Student: Which surface does this minibinder cover on its target, the bacterial ATP-dependent dethiobiotin synthetase BioD?

The target sequence is MNGLLVTGTDTGVGKTVVAAGLARLLHEAGYRVGVLKPVETGWEGPPGNWPPDARMLAEGARVDNPPEQVAPCVYAEPLAPLVAARRAGRPVDLERIEAAWRWLQDRDWVLVETAGGLSVPLTDTLDYASLAARWKLPVLVVSRPGLGTLNHTFLTVHYARSRGLPVVGVVLCGYPEQPDVAEQTNPAMIEEMCHVPVLGRVPRRPAITSADEAAAAVAEGLRLEAFLARYEELQQRVLHD

The starting binder is MKRIRDMTRAERREFLRRIHQILRRVRLDALLSRGDDEAVPALLERIRRENEEFDRNGDEIYDDLEEWIYGRRF

Structure prediction before any mutation:
Amino acid sequence: MNGLLVTGTDTGVGKTVVAAGLARLLHEAGYRVGVLKPVETGWEGPPGNWPPDARMLAEGARVDNPPEQVAPCVYAEPLAPLVAARRAGRPVDLERIEAAWRWLQDRDWVLVETAGGLSVPLTDTLDYASLAARWKLPVLVVSRPGLGTLNHTFLTVHYARSRGLPVVGVVLCGYPEQPDVAEQTNPAMIEEMCHVPVLGRVPRRPAITSADEAAAAVAEGLRLEAFLARYEELQQRVLHD
Amino acid sequence: MKRIRDMTRAERREFLRRIHQILRRVRLDALLSRGDDEAVPALLERIRRENEEFDRNGDEIYDDLEEWIYGRRF
């Protein structure tokens, strides 16, 4: 089983687009793909209904799991998991998250998407890096292509490494057809500063509202062969360390 | 399955061919799914051109992967 944590340098950087699209590419490559959004915030609905991020992930992977197995913890307010949970008077249920994780262990790939970035708190003592460490997940970082991304990407990669997490690489999401000087130079600068490959430049689209649209954007921008090769090399180093 | 690093040149070319076929199928399926019939002929023509380019340049794509990922740049 190959696990991956898909995180971002910020909210709204395209984590769900990249994760759902990658899930579809792996599914089309013949893998059994599992998807997990441990906590989804900013949505409420009746039992059996889909939170939007979990829905896009599930549609991307073409899984038939019920919503509760993809997004075990859901909160109405669009806040960090710990904060949303405190305000709801309902702590993040780590046992439900662990059960959802265990259900997916028979898959070839499991993609786990964070709410926001890697250091976003789940409990008083645990963040998403804590889950990645527990589950031995290497990290894929989704970043914006534009100004500020060097700082945000470097800090995210640094934090992952400080927590003992391997970083597979960076995917830039929302890359414009007419990139400015920063957008043109940032991919090489990320590789130089962070010592990880930039594995894709997912094109900017006016709207992505379906997993099919996410998958098409990722198929255009992600070097899937380089992702697979990098993941394989990184996992061999981890096994020998 | 054999590690990507351990594939022969012929196996690596076939691996890359399968990858590119997956990427093209996903893009085509998205157009078909939303009923964008007017965009389908243009995409099919791009697919034909990309296949011809891959047949000509597939070894170059692999050589770039060899240097970029396996050349220990990271």
């Amino acid at each position: 089983m190959n696990g991956l944590l898909v995180t971002g340098t910020d909210t709204g950087v395209g984590k769900t687009v990249v994760a759902a699209g990658l899930a579809r590419l792996l599914h089309e490559a013949g893998y059994r793909v599992g998807v997990l959004k441990p906590v989804e915030t900013g949505w409420e609905g009746p039992p059996g209904n889909w939170p939007p991020d979990a829905r896009m992930l599930a549609e991307g992977a073409r899984v038939d799991n019920p919503p509760e197995q993809v997004a075990p913890c859901v909160y109405a307010e669009p806040l960090a998991p710990l904060v949303a949970a405190r305000r709801a008077g309902r702590p993040v249920d780590l046992e439900r998250i662990e059960a959802a994780w265990r259900w997916l262990q028979d898959r070839d790939w499991v993609l786990v998407e964070t709410a926001g970035g890697l250091s976003v708190p789940l409990t008083d003592t645990l963040d998403y890096a804590s889950l990645a460490a527990r589950w031995k997940l290497p990290v894929l970082v989704v970043s914006r292509p534009g100004l500020g991304t060097l700082n945000h990407t470097f800090l995210t990669v640094h934090y992952a490494r400080s927590r003992g997490l391997p970083v597979v690489g960076v995917v830039l999401c929302g890359y414009p057809e007419q990139p400015d000087v920063a957008e043109q130079t940032n991919p090489a600068m990320i590789e130089e500063m962070c010592h990880v490959p930039v594995l894709g430049r997912v094109p900017r689209r006016p709207a992505i509202t379906s997993a099919d649209e996410a998958a098409a954007a990722v198929a255009e921008g992600l070097r899937l062969e380089a992702f697979l090769a990098r993941y394989e090399e990184l996992q061999q180093r981890v096994l020998h360390d | 399955m054999k590690r990507i690093r351990d594939m022969t040149r012929a196996e690596r070319r076939e691996f890359l061919r399968r990858i590119h076929q997956i990427l093209r199928r996903v893009r085509l399926d998205a157009l078909l799914s939303r009923g964008d019939d007017e965009a389908v002929p243009a995409l099919l023509e791009r697919i034909r051109r990309e296949n011809e380019e891959f047949d000509r340049n597939g070894d170059e794509i692999y050589d770039d992967l060899e240097e970029w990922i396996y050349g220990r740049r990271f």

Tutor: Mainly the target's helices from D212 to R237, with neighboring patches around L25 to A29 and E191 to V198. The surface mixes nonpolar side chains with many glutamates, and the binder meets it with two helices and both end loops. All structures and outcomes here are computed rather than measured, so any effect on binding is a prediction.

Student: Each round alters the best binder so far, the parent sequence. The first makes the replacements R3K/I19E. R3, in the opening loop, touches the target's E232 and Q236, and I19, in the first helix, rests against its L224 and E225. What happens?

Tutor: The variant ranks lower. K3 keeps only E232. E19 hydrogen-bonds to the target's backbone at L224 and E225, but brings its negative charge close to E225. Repulsion is a plausible cause, though R3K may contribute.

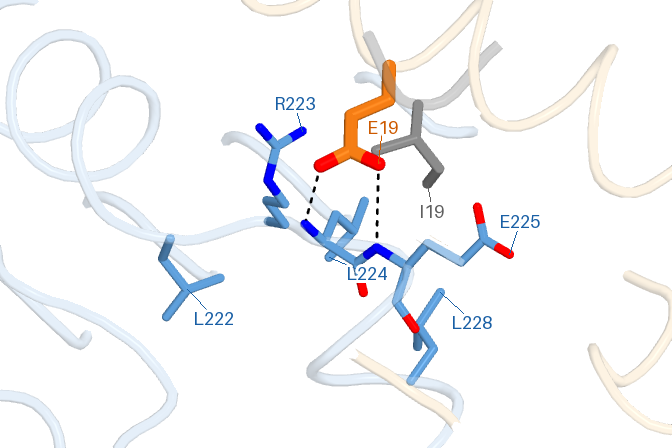
I19E beside the target's L224 and E225, with the old side chain gray, the new one orange and target residues blue. Throughout, dashed lines are the polar contacts of just the one model drawn; the description keeps to bonds found in a majority of the models.

Student: What about I19H alone, against the same L224 and E225?

Tutor: It ranks far lower, and the binder has no reliable predicted placement. Histidine and glutamate are both more polar than isoleucine and differently shaped, so this spot probably prefers an aliphatic side chain.

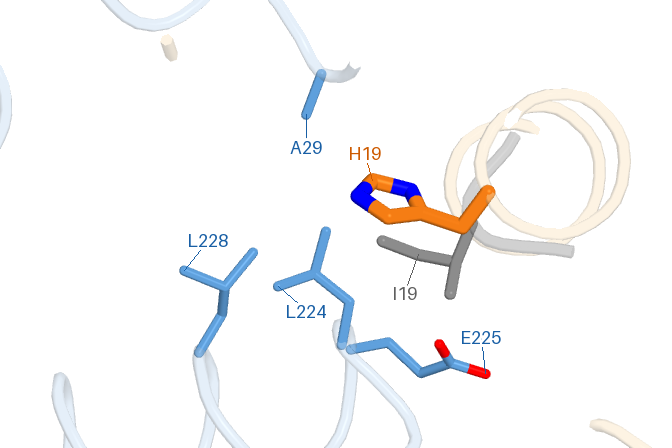
I19H near the target's L224, E225 and L228.

Student: Next is R27M/I69V/F74W. R27 touches the target's A219; I69, in the second helix, meets P197, A226, A229 and R230; and the terminal F74 covers E191 and H195 to P197.

Tutor: This ranks higher and becomes the parent sequence. M27 adds the target's E220, and W74 adds R230, while V69 retains only A226 and A229. The binder's D64 loses its salt bridge to R223. Tryptophan's broader ring may cover its patch better, but the replacements arrive together, so none can claim the gain.

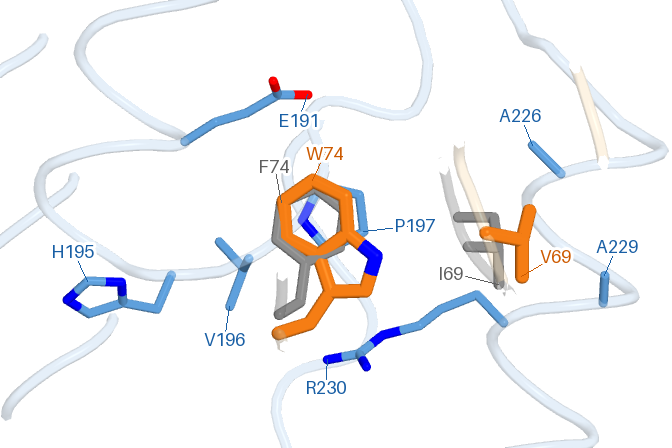
F74W and I69V by the target's H195, P197, A229 and R230.

Student: S33, in the first helix, hydrogen-bonds to the target's D212. How does S33F fare?

Tutor: Lower than the parent sequence. F33 only grazes D212. Phenylalanine has no hydroxyl to offer the carboxylate, so it likely gives up a polar bond for little in return.

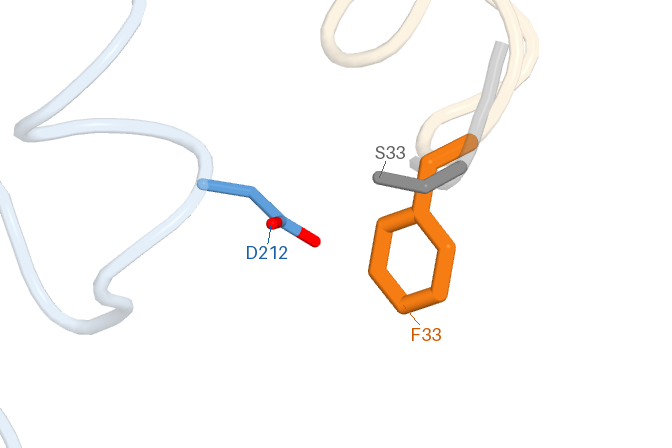
S33F beside the target's D212.

Student: And R3V/R46Y? R3 touches the target's E232 and hydrogen-bonds to Q236, while R46, in the second helix, forms a salt bridge with E220.

Tutor: That pair ranks far lower, with no dependable model of the complex. Removing positive charges that face an acidic surface may be the problem, though I cannot say which matters more.

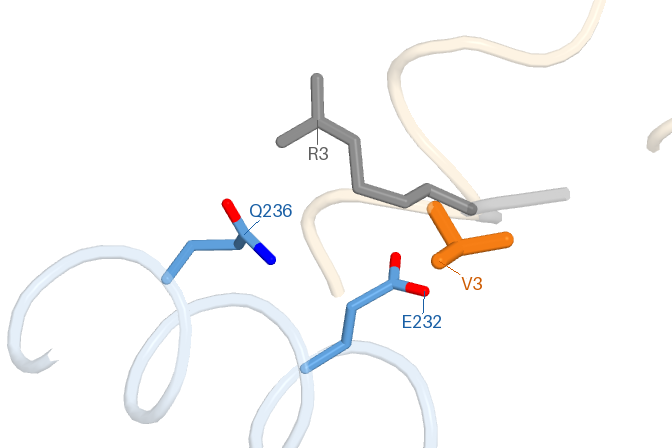
R3V near the target's E232 and Q236, with the variant overlaid on the earlier design's pose.

Student: Now H20L/W68Y/Y70F. H20 has no consistent partner. W68 lies against the target's P197 to L199, R223 and A226, and Y70 touches E233.

Tutor: The ranking is about level, so the parent sequence stays. Y68 hydrogen-bonds to the target's E191 and the backbone of V198, F70 adds A229, and L20 remains unengaged. The binder's R5 loses its backbone bond to E232, so gains and losses may cancel.

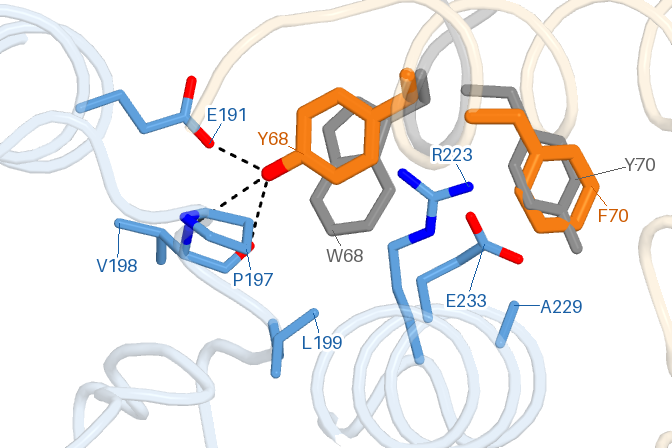
W68Y and Y70F with the target's E191, V198, A229 and E233.

Student: What of R5T/L23Y/W74Y? R5 has a salt bridge to the target's E233 and a backbone bond to E232. L23 nestles against L25, A219 and L224, and W74 spans E191, H195 to P197 and R230.

Tutor: Together they rank lower. T5 keeps the backbone bond but loses the salt bridge, and Y74 leaves E191 while bonding to R237 through the backbone. Y23 adds hydrogen bonds to the target's L222, L224 and E225, yet the binder's I19 and V26 each lose contact with a glutamate. The larger ring may disturb its neighbors.

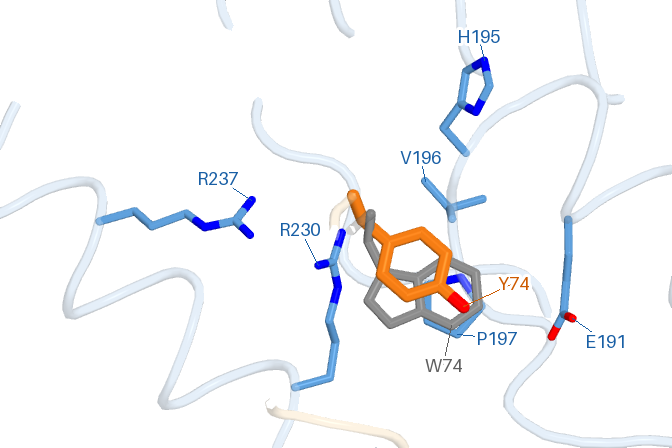
W74Y among the target's E191, P197, R230 and R237.

Student: Then comes R5Y/F15M/L23I. R5 and L23 start with those same partners, and F15, in the first helix, leans on the target's E225 and L228.

Tutor: This also ranks lower. Y5 keeps just the backbone bond, M15 has no lasting contact, and I23 reaches only A219. Isoleucine is as nonpolar as leucine but branches nearer the backbone, so shape may matter here.

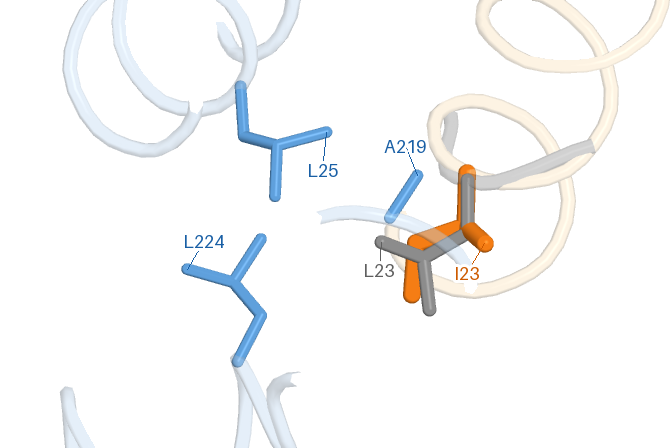
L23I facing the target's L25, A219 and L224.

Student: Suppose R5Y, at the arginine paired with E233, comes with A30H instead. A30 touches the target's D212.

Tutor: The ranking is essentially unchanged, and neither is kept. Y5 again loses the salt bridge. H30 meets the target's E213 and A216, while the binder's S33 loses its bond to D212. This points toward F15M or L23I as the previous round's trouble, unless H30 is offsetting a cost from Y5.

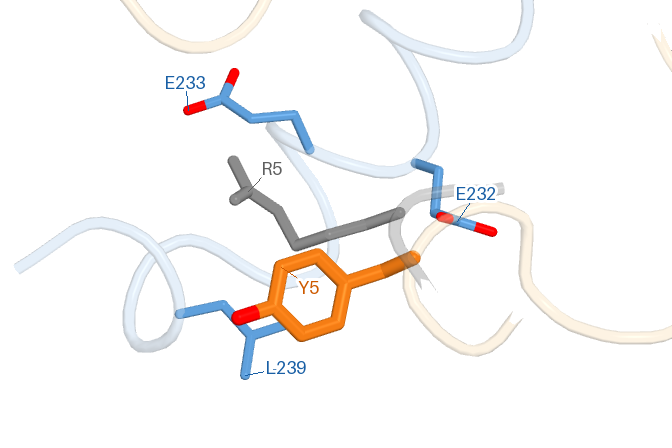
R5Y beside the target's E232 and E233.

Student: How about A30F/L65F? A30 sits by the target's D212, and L65, in the second helix, by E225 and A226.

Tutor: The pair ranks higher and is carried forward. F30 spreads over D212, E213 and A216, and F65 lies on E225 and A229. The rings probably cover more surface, including the nonpolar stems of the acidic side chains. That may outweigh the loss of the binder's S33 hydrogen bond.

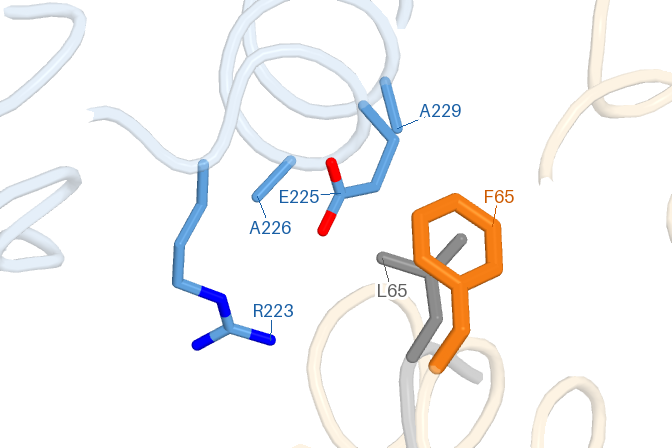
L65F near the target's E225, A226 and A229.

Student: Next, E52A/E66Q/W68Y. Neither glutamate has a regular partner, and W68 now touches the target's P197, L199, R223 and A226.

Tutor: Higher again, giving a new parent sequence. Y68 hydrogen-bonds to E191 and the backbone of V198, while A52 and Q66 make no steady contact. Shedding negative charge may suit this acidic surface. W68Y made the same bonds in an earlier round that came out level, so I cannot credit it alone.

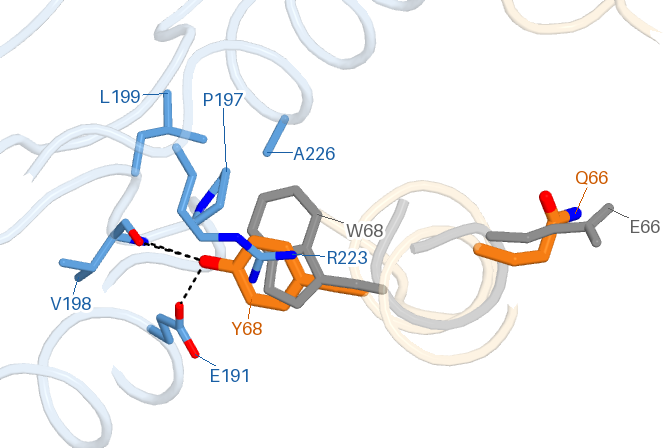
W68Y and E66Q, with the target's E191, P197, V198 and R223.

Student: What does F30V/W74F do? F30 covers the target's D212, E213 and A216, and W74 covers E191, H195 to P197 and R230.

Tutor: It ranks lower. V30 no longer reaches E213, and F74 falls short of R230. Both positions seem to benefit from bulk, though this round cannot separate them.

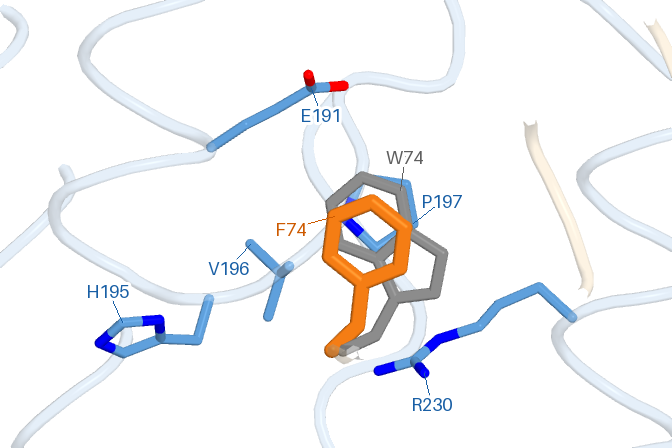
W74F against the target's H195, P197 and R230.

Student: And L23K/S33G/Y70F? L23 contacts the target's L25, A219 and L224, S33 now lacks a steady partner, and Y70 touches E233.

Tutor: The design ranks far lower, and its position on the target is uncertain. Lysine puts a charge into a nonpolar patch, and glycine can weaken a helix. Y70F appeared earlier in a level round, making it a less likely culprit.

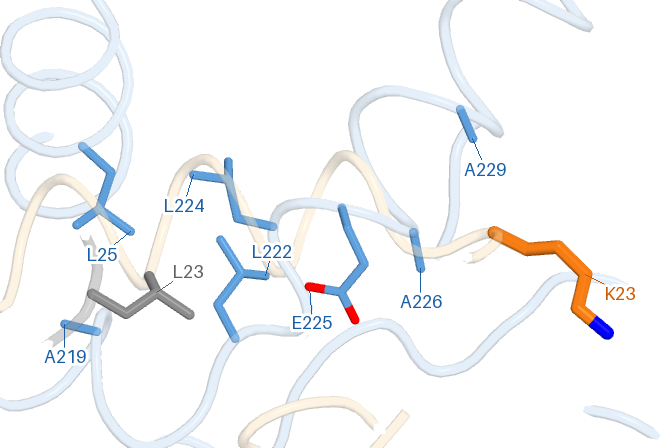
L23K near the target's L25, A219 and L224, with the variant overlaid on the earlier design's pose.

Student: Consider I4V/Y68W/Y70E. I4 touches the target's L228, A229 and E232, with a backbone bond to E232. Y68 bonds to E191 and V198, and Y70 rests on E233.

Tutor: It comes out lower. V4 keeps only A229, and the binder's positions 4 and 5 both lose their backbone bonds to E232. W68 lacks tyrosine's hydrogen bonds, and E70 loses touch with E233, perhaps through repulsion. Any of these could contribute.

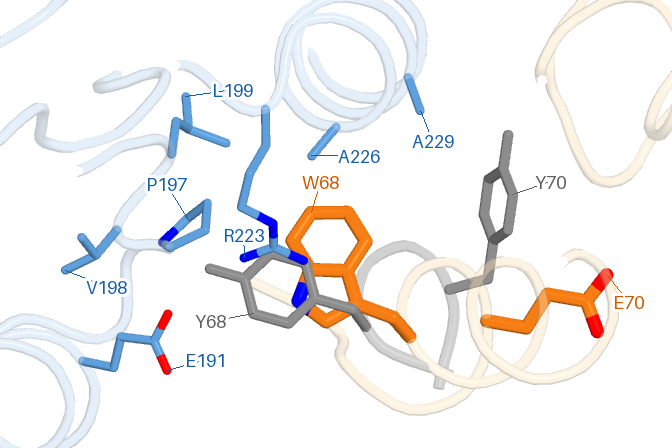
Y68W and Y70E, with the target's E191, P197, V198 and A229.

Student: What about I4V/F65N/Y70D? I4 and Y70 start as before, and F65 lies on the target's E225 and A229.

Tutor: This one ranks far lower. The backbone bonds to E232 disappear again, and D70 finds no stable partner. N65 hydrogen-bonds to the target's R223 but leaves A229, and the binder's Y68 loses its bond to V198. A new polar bond apparently cannot make up for so much lost contact.

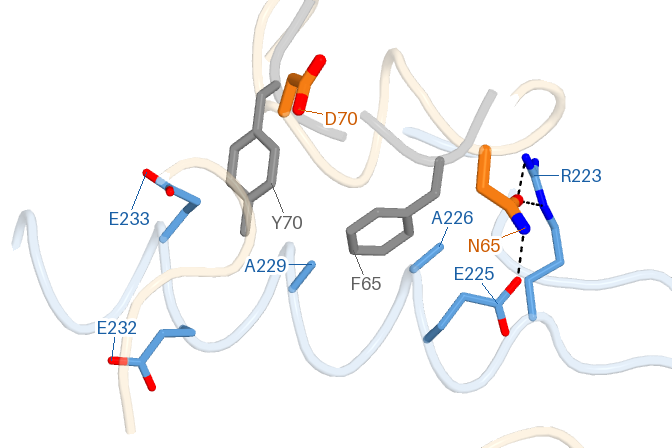
F65N and Y70D near the target's R223, E225, A229 and E233.

Student: R12, in the first helix, has no consistent contact with the target. How does R12K fare?

Tutor: It ranks higher and is kept. K12 has no steady partner either, and the charge is unchanged, so the contacts do not explain the gain.

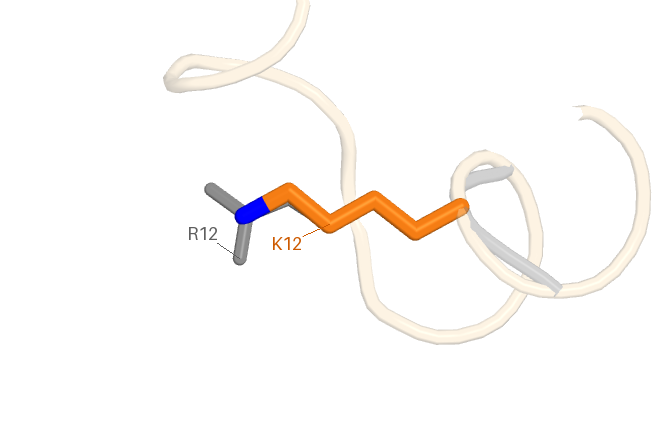
R12K, with no target residue close enough to be drawn.

Student: Which design is best overall?

Tutor: That one, which ranks far higher than the start and has a confidently predicted interface. It carries R12K/R27M/A30F/E52A/L65F/E66Q/W68Y/I69V/F74W.

Its sequence is MKRIRDMTRAEKREFLRRIHQILRRVMLDFLLSRGDDEAVPALLERIRRENAEFDRNGDEIYDDFQEYVYGRRW

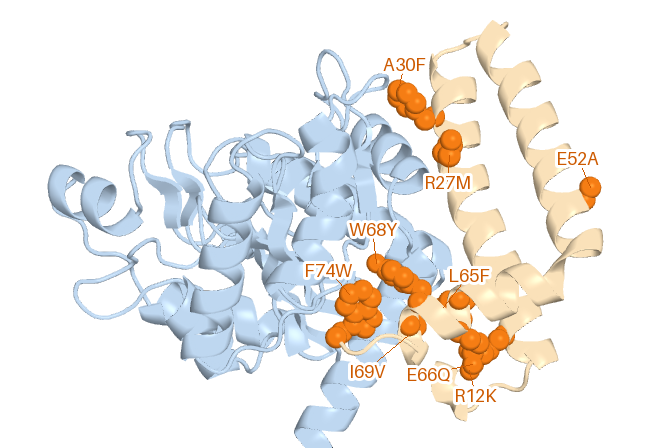
The final complex, with the target pale blue, the binder pale orange and side chains that differ from the start as orange spheres.

Student: So what does this target want from a binder?

Tutor: The predictions favor aliphatic side chains at the center: the binder's I19 against the target's L224, and L23 against L25, A219 and L224. Alongside, the binder's F15 meets L228, as does I4, whose backbone also bonds to E232.

Around that center, they favor large rings: F30 over the target's D212 to A216, F65 on E225 and A229, and W74 between P197 and R230. Tyrosine at 68 offers a hydroxyl to E191 and the backbone of V198. These preferences come from combined replacements, so each is tentative. The best design also keeps the binder's R3, R25 and R46 beside the target's E232, E28 and E220.

The predictions argue against polar or charged residues at binder positions 19 and 23, phenylalanine at 33, a shorter side chain at 4, and acidic residues at 70. They also caution against trading nonpolar contact for extra hydrogen bonds, since several variants gain such bonds and still rank lower.